The target was the CRISPR type III-B/RAMP module-associated protein Cmr5 from a Blastocatellia bacterium: MLTRSQKLAQLVYEKVSAHGDRSKDEKDKYGAMAQKLPVLVRTAGLAQAIAFLEAKSKSKGGEMNGHLLKDLSGVLGLSSEEFVRKCREVELIGYLRLTQDVLAALLWFKRFSVSVLEDK

The starting binder was an antibody Fv: VH: EVKLVESGGGLVQPGGSRKLSCAASGFTSSSYWLAWVRQAPGKGPEWVAFIFDEEGGTYYADTVTGRFTISRENAKNTLYLEMSSLRSEDTAMYYCARRFIIKGSGNYHYYWGQGTSVTVSS VL: DVVMTQTPLSLPVSLGDQASISCRSSQSVVNRNGNNYLHWYLQKPGQSPKLLIYKASNRFSGVPDRFSGSGSGTDFTLKISRVEAEDLGVYFCSQHRVLPYTFGGGTKLEIK

Backbone model:
Amino acid sequence: MLTRSQKLAQLVYEKVSAHGDRSKDEKDKYGAMAQKLPVLVRTAGLAQAIAFLEAKSKSKGGEMNGHLLKDLSGVLGLSSEEFVRKCREVELIGYLRLTQDVLAALLWFKRFSVSVLEDK
Amino acid sequence: EVKLVESGGGLVQPGGSRKLSCAASGFTSSSYWLAWVRQAPGKGPEWVAFIFDEEGGTYYADTVTGRFTISRENAKNTLYLEMSSLRSEDTAMYYCARRFIIKGSGNYHYYWGQGTSVTVSS
Amino acid sequence: DVVMTQTPLSLPVSLGDQASISCRSSQSVVNRNGNNYLHWYLQKPGQSPKLLIYKASNRFSGVPDRFSGSGSGTDFTLKISRVEAEDLGVYFCSQHRVLPYTFGGGTKLEIK
């Protein structure tokens, strides 16, 4: 029986590993955001961090940020649109819980962006 | 060249404990995946535990969850497997393994050690 | 867990024969880009497994071209066009698409 953390690891691995065949530049962009995002959630809050990610996903050259947003949303069982909306709209208790869930998932995204995507 | 040397195997009674070690050489990166893989006589290998980074992200097979602990000591380039509540079905050759990426593929290969034998018997 | 089923379990051959080994997964091991996260290993007597074929069809460095891999999704085949003595041992398929990684039960290639 998998722990909650191991279930997250399984889900996140599937998302991150799908990018393993991409160019170094693409993998670096995905990884850079995956490593930055946990800090941004802690310092600026969930809503602002995810709004930043969404904005970056829509800018020129932001395709890999879009993949990260979709991957994170999918691990949480949501579409990107639903996830972004929830980050803006859920109230205090739901917001705190969503923030904890996002940070737990982002820990695995950060780990695998290094250990799966970086060429050493 | 990467070299992995396991030690700490042997005969142990059911319910007993054992700690395996894997001495690693030929690499200096601390961000590599390490793992323990076991192979019971006449059977296919089974991945037992992974450790994914320096910060201790781990993943265990269901067959060993709660009984085995993977850890690493980067200063000594050493991987450990602490085994407790051992059962006869834990009898196997235990290998440590290290992941690397095949250049240009994004795929992963594991370099395996020579193994250390653990026999759980009354 | 993804179950990997190999056939045959034992494959007796004469040197120079063609050999064919099958591996089937209980679920797809292909990613969205069409890459098959299916690998083949050879375990010679007294040794640990060594990588032979990665991503279903790519030979690892130093592997002779008499080895070829094929298949996609859930069904994979390893072929040896002319078996040599150094090819004897146990062959394992392995999937690395999902955690935990899993192996087949092995196919022993041995002399008749």

Its heavy chain (HC) and light chain (LC) are each numbered sequentially. All structures and outcomes here were computed, not measured, with each predicted complex scored at its interface.

The site was largely helical. HC Trp33 and Phe52 covered a patch formed by target Tyr13, Trp108, Phe112, Ser115 and Val116, with HC Asp53 paired to Arg111 beside it. HC Tyr59 and LC CDR3 lay along the target's Gln6 to Glu14 stretch, while LC CDR1 reached Ser17 and Asp21.

## Candidate 1: HC G106E

HC G106E scored far below the starting design. The CDR3 glycine had only grazed target Gly20 and Asp21, and with glutamate no reliable pose emerged. Crowding, repulsion from Asp21 or lost backbone freedom could each be responsible.

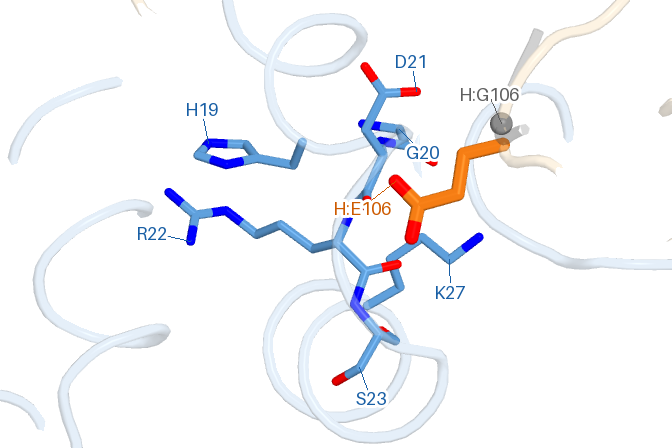
HC G106E overlaid on the earlier pose near target Gly20, Asp21 and Arg22, with the old residue gray, the new orange and the target blue. Throughout, dashed lines are the polar contacts of just the one model drawn; some don't hold up in repeat predictions, and the text doesn't count them.

## Candidate 2: HC S31G and Y59D

Combining HC S31G and Y59D gave a far inferior score. The complex could not be placed with confidence. HC Ser31 had made no lasting contact, whereas Tyr59 had rested against target Leu2 and Gln6 and hydrogen-bonded to Gln10, making the lost ring the likelier cause.

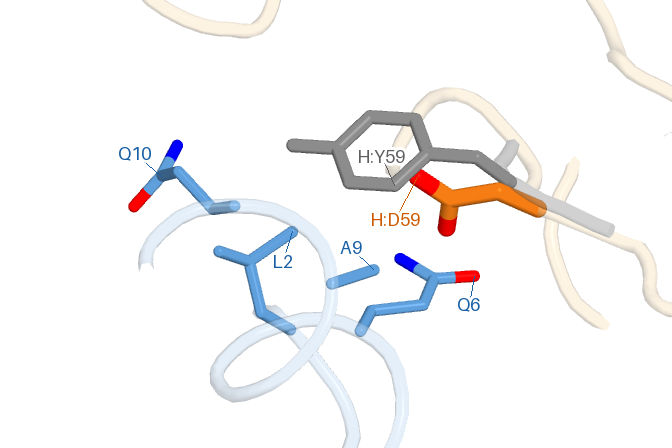
HC Y59D overlaid on the earlier pose beside target Leu2, Gln6 and Gln10.

## Candidate 3: HC D53E and S105K, LC R97K

With HC D53E, HC S105K and LC R97K, the candidate scored below the incumbent. HC Glu53 lay against target Ser115, giving up the aspartate's salt bridge to Arg111, and both lysines only skimmed the target. LC Tyr37 traded its hydrogen bond to the Ser17 backbone for one to Asp21. No single swap could be blamed.

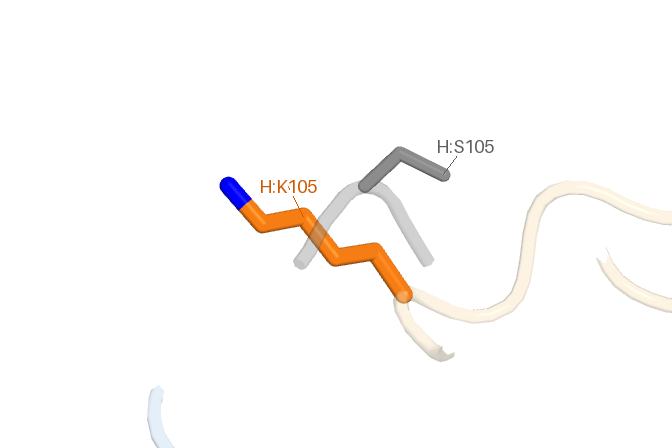
HC S105K, with no target residue near enough to draw.

## Candidate 4: HC D53T and S105R

HC D53T with S105R was inferior by the score. Threonine lost the salt bridge to target Arg111 and found no replacement, while the arginine merely brushed Gly20, Asp21, Arg22 and Asp119. Other contacts shifted, with HC Trp33 leaving target Tyr13 and LC Asn31 reaching Ser17 and Ala18. Removing a paired charge plausibly contributed.

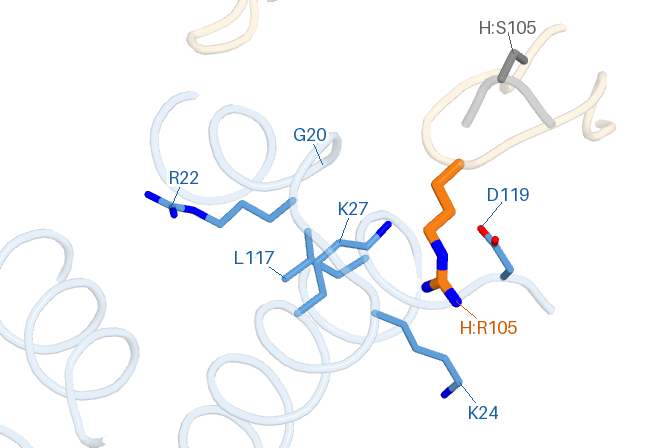
HC S105R, with the old binder overlaid on the new pose, near target Gly20, Arg22 and Asp119.

## Candidate 5: HC I101L and N107V, LC Y101F

HC I101L, HC N107V and LC Y101F together scored above the incumbent and were carried forward. LC Phe101 kept the ring contact with target Tyr13, so the tyrosine's hydrogen bond appeared dispensable. HC 101 remained marginal, and HC 107 stayed off the target. Elsewhere, LC Arg32 gained a salt bridge to target Asp71, though close to the like-charged Lys15. The credit could not be divided among the swaps.

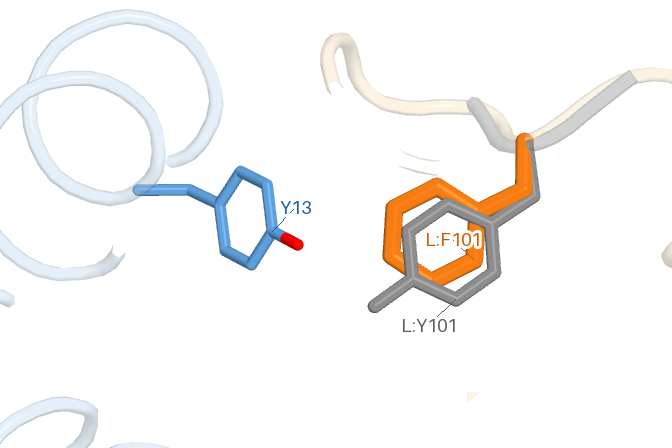
LC Y101F beside target Tyr13.

## Candidate 6: HC T28R and Y59N, LC L99I

The score for HC T28R, HC Y59N and LC L99I fell far below the incumbent's. HC 28 made no steady contact either way, and LC Ile99 reproduced leucine's contacts with target Gln10 and Tyr13. HC Asn59 hydrogen-bonded to Gln6 but no longer reached Leu2. Suspicion again fell on the missing ring, whose broad surface a small amide cannot supply.

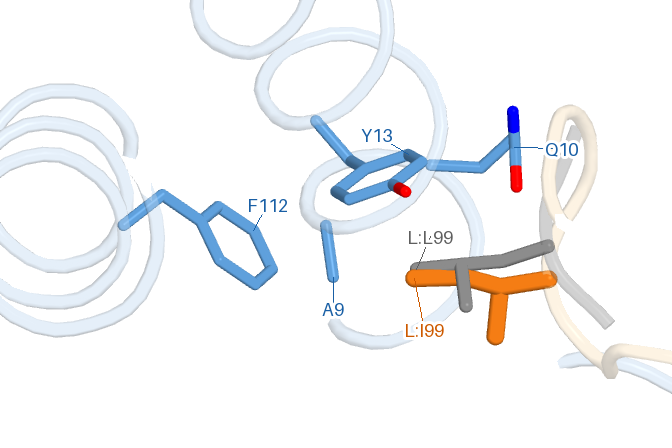
LC L99I among target Ala9, Gln10, Tyr13 and Phe112.

## Candidate 7: LC N35K and L99R

LC N35K plus L99R proved far inferior by the score. The antibody adopted a different pose. LC Lys35 lost the asparagine's hydrogen bond to target Asp21, and LC Arg99 bonded to the Asp21 backbone, abandoning leucine's place against Gln10 and Tyr13. A long, charged side chain probably suited that spot poorly, though either swap could have caused the move.

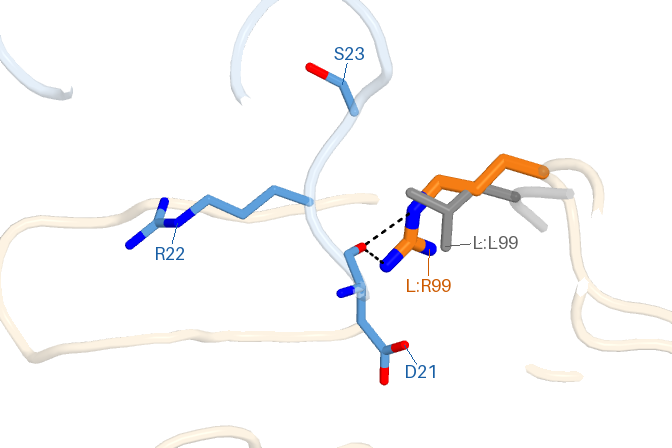
LC L99R, with the old binder overlaid on the new pose, near target Asp21, Arg22 and Ser23.

## Candidate 8: HC D53E

Alone, HC D53E scored about level with the incumbent and was not kept. The longer acid exchanged target Arg111 for Lys120 as its salt-bridge partner and lay against Val114 and Ser115. HC Ser31 and Leu101 gained hydrogen bonds to Lys120, but HC Trp33 lost Val116 and HC Arg99 lost the Ser115 backbone. Gains and losses seemed to cancel.

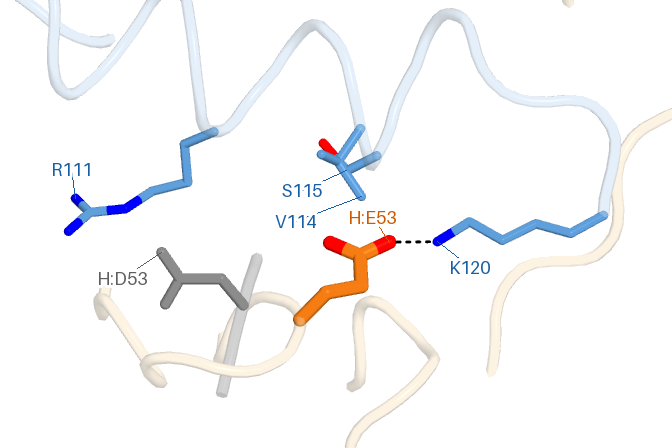
HC D53E among target Arg111, Val114, Ser115 and Lys120.

## Candidate 9: HC Y59Q and G106S, LC F101M

A candidate carrying HC Y59Q, HC G106S and LC F101M scored far below the incumbent. No dependable pose was found. It had lost the HC ring against target Leu2 and Gln6, the LC ring against Tyr13, and the glycine near Gly20. Any of these might have been enough.

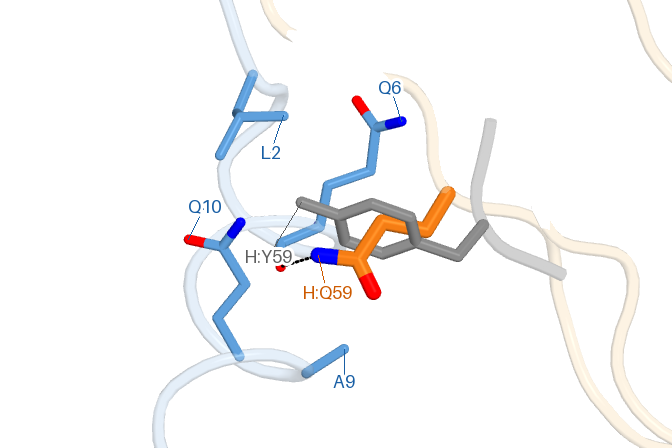
HC Y59Q with target Leu2, Gln6, Ala9 and Gln10.

## Candidate 10: HC G57E and R98W

By the score, HC G57E with R98W was far inferior. The prediction settled on no convincing arrangement. HC Gly57 had sat at the edge of target Trp108 and Arg111, perhaps leaving little room for glutamate. HC Arg98 had no steady target contact, but tryptophan at the base of CDR3 might have distorted the loop.

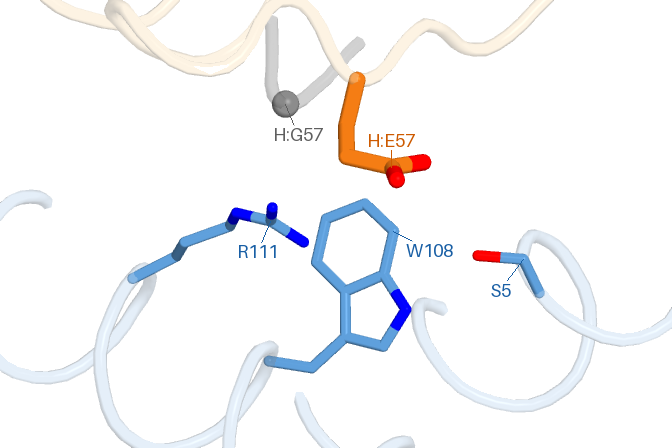
HC G57E near target Ser5, Trp108 and Arg111.

## Candidate 11: HC S105Q

HC S105Q left the score essentially unchanged, and the incumbent stayed. Neither serine nor glutamine engaged the target consistently, in keeping with the faint contacts of lysine and arginine there.

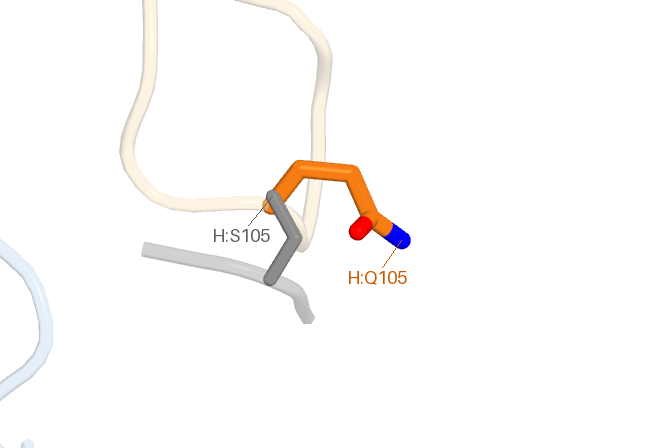
HC S105Q, with no target residue within drawing range.

## Candidate 12: HC L101M

HC L101M was on a par with the incumbent, which remained in place. Leucine had grazed target Asp119 and Lys120, and methionine settled more fully against Asp119. Nonpolar contact with this charged edge apparently added little.

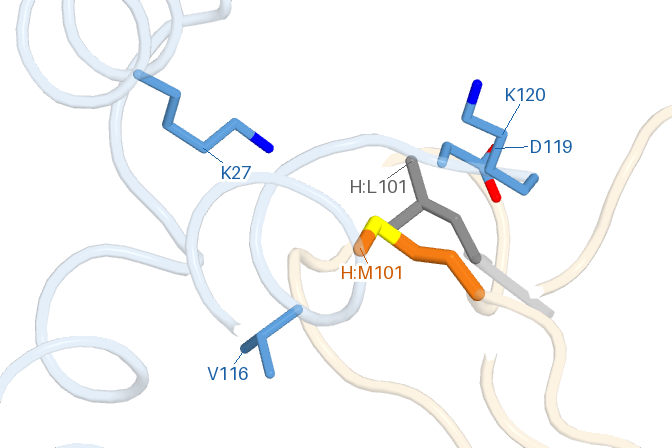
HC L101M near target Val116, Asp119 and Lys120.

## Candidate 13: HC D53E and LC H96D

Paired with LC H96D, HC D53E was superior by the score, and this candidate became the incumbent. HC Glu53 again left target Arg111 for Lys120 and lay against Val114 and Ser115, now also hydrogen-bonding to Ser115. LC Asp96 kept histidine's backbone hydrogen bond to Tyr13. Since D53E alone had been neutral, the gain presumably needed H96D, by itself or in combination, although its unchanged contact did not show why.

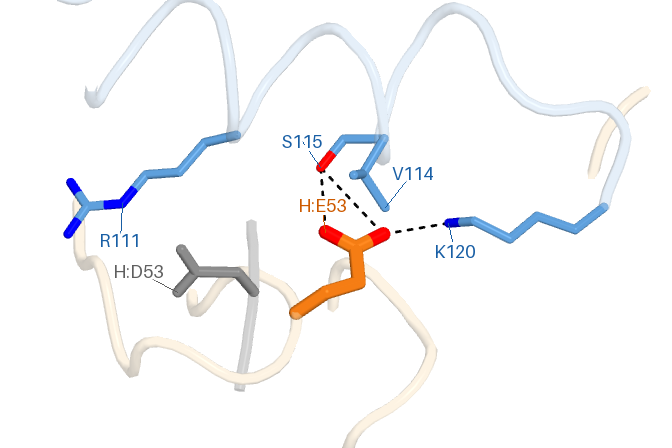
HC D53E with target Arg111, Val114, Ser115 and Lys120.

## Candidate 14: HC F100W

With HC F100W the score hardly moved, and the swap was dropped. Phenylalanine had only brushed target Lys120, and tryptophan made no persistent contact, so the larger ring offered the target nothing evident.

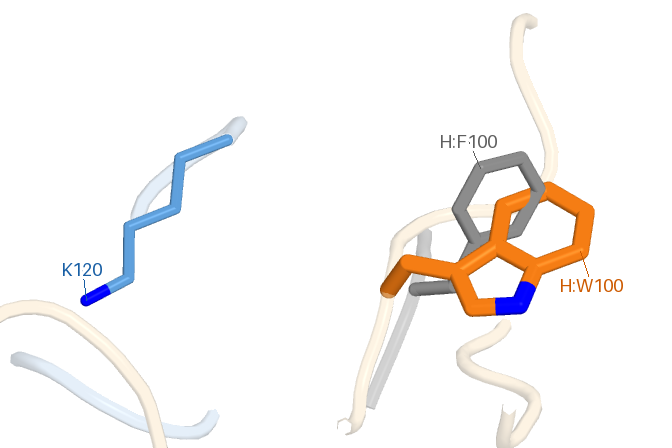
HC F100W near target Lys120.

## Candidate 15: LC Y37R

LC Y37R scored above the incumbent and was kept. By then the tyrosine only skimmed target Ser17, and arginine did no more at Tyr13. Nearby, however, LC Arg32 gained contact with Lys15 and Ala18 and a hydrogen bond to the Lys15 backbone, while HC Asp62 lost target Met1. The benefit was probably indirect, through the seating of LC CDR1.

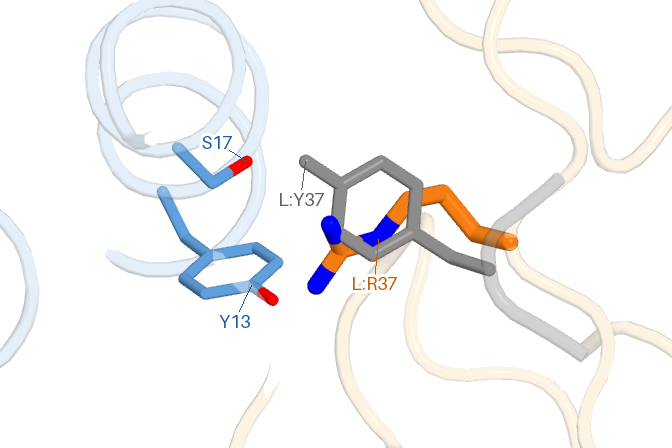
LC Y37R near target Tyr13 and Ser17.

## What the target wanted

The best design overall was candidate 15: VH: EVKLVESGGGLVQPGGSRKLSCAASGFTSSSYWLAWVRQAPGKGPEWVAFIFEEEGGTYYADTVTGRFTISRENAKNTLYLEMSSLRSEDTAMYYCARRFLIKGSGVYHYYWGQGTSVTVSS VL: DVVMTQTPLSLPVSLGDQASISCRSSQSVVNRNGNNRLHWYLQKPGQSPKLLIYKASNRFSGVPDRFSGSGSGTDFTLKISRVEAEDLGVYFCSQDRVLPFTFGGGTKLEIK

It carried HC D53E, I101L and N107V with LC Y37R, H96D and Y101F. It scored far above the start, and its interface was confidently predicted.

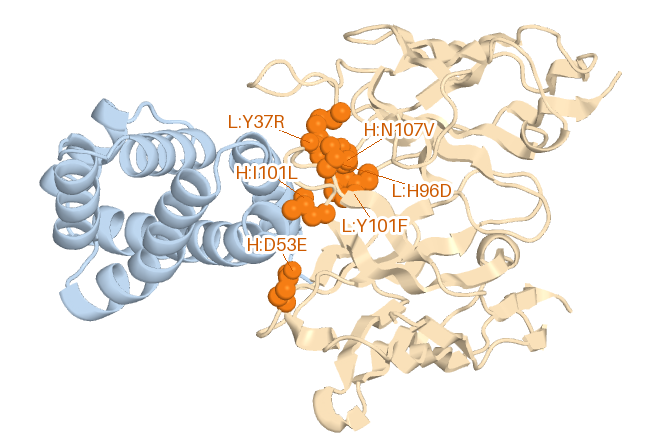
The whole final complex, with the target pale blue, the binder pale orange and side chains differing from the start as orange spheres.

The predictions favored an aromatic and nonpolar core: HC Trp33 and Phe52 over target Tyr13, Trp108 and Phe112, HC Tyr108 on Val116, and LC Leu99 and Phe101 against Tyr13. The three HC residues were never varied, so their case rested on contacts alone. HC Tyr59 along target Gln6, Ala9 and Gln10 looked worth keeping, since every candidate replacing it scored far lower, albeit always with other swaps.

Around that core, the predictions favored matched polar groups: an acid at HC 53 for target Arg111 or Lys120, LC Arg32 for Asp71, LC Arg97 for Glu14 and LC Asn35 for Asp21. Arginine at LC 37 helped, as did aspartate at LC 96 alongside HC Glu53, apparently indirectly.

The single swaps at HC 100, 101 and 105 offered little. The clearest thing to avoid was glutamate in place of HC Gly106. Evidence from combined swaps also argued against filling HC Gly57, putting tryptophan at HC 98, or placing long positive side chains at LC 35 and 99.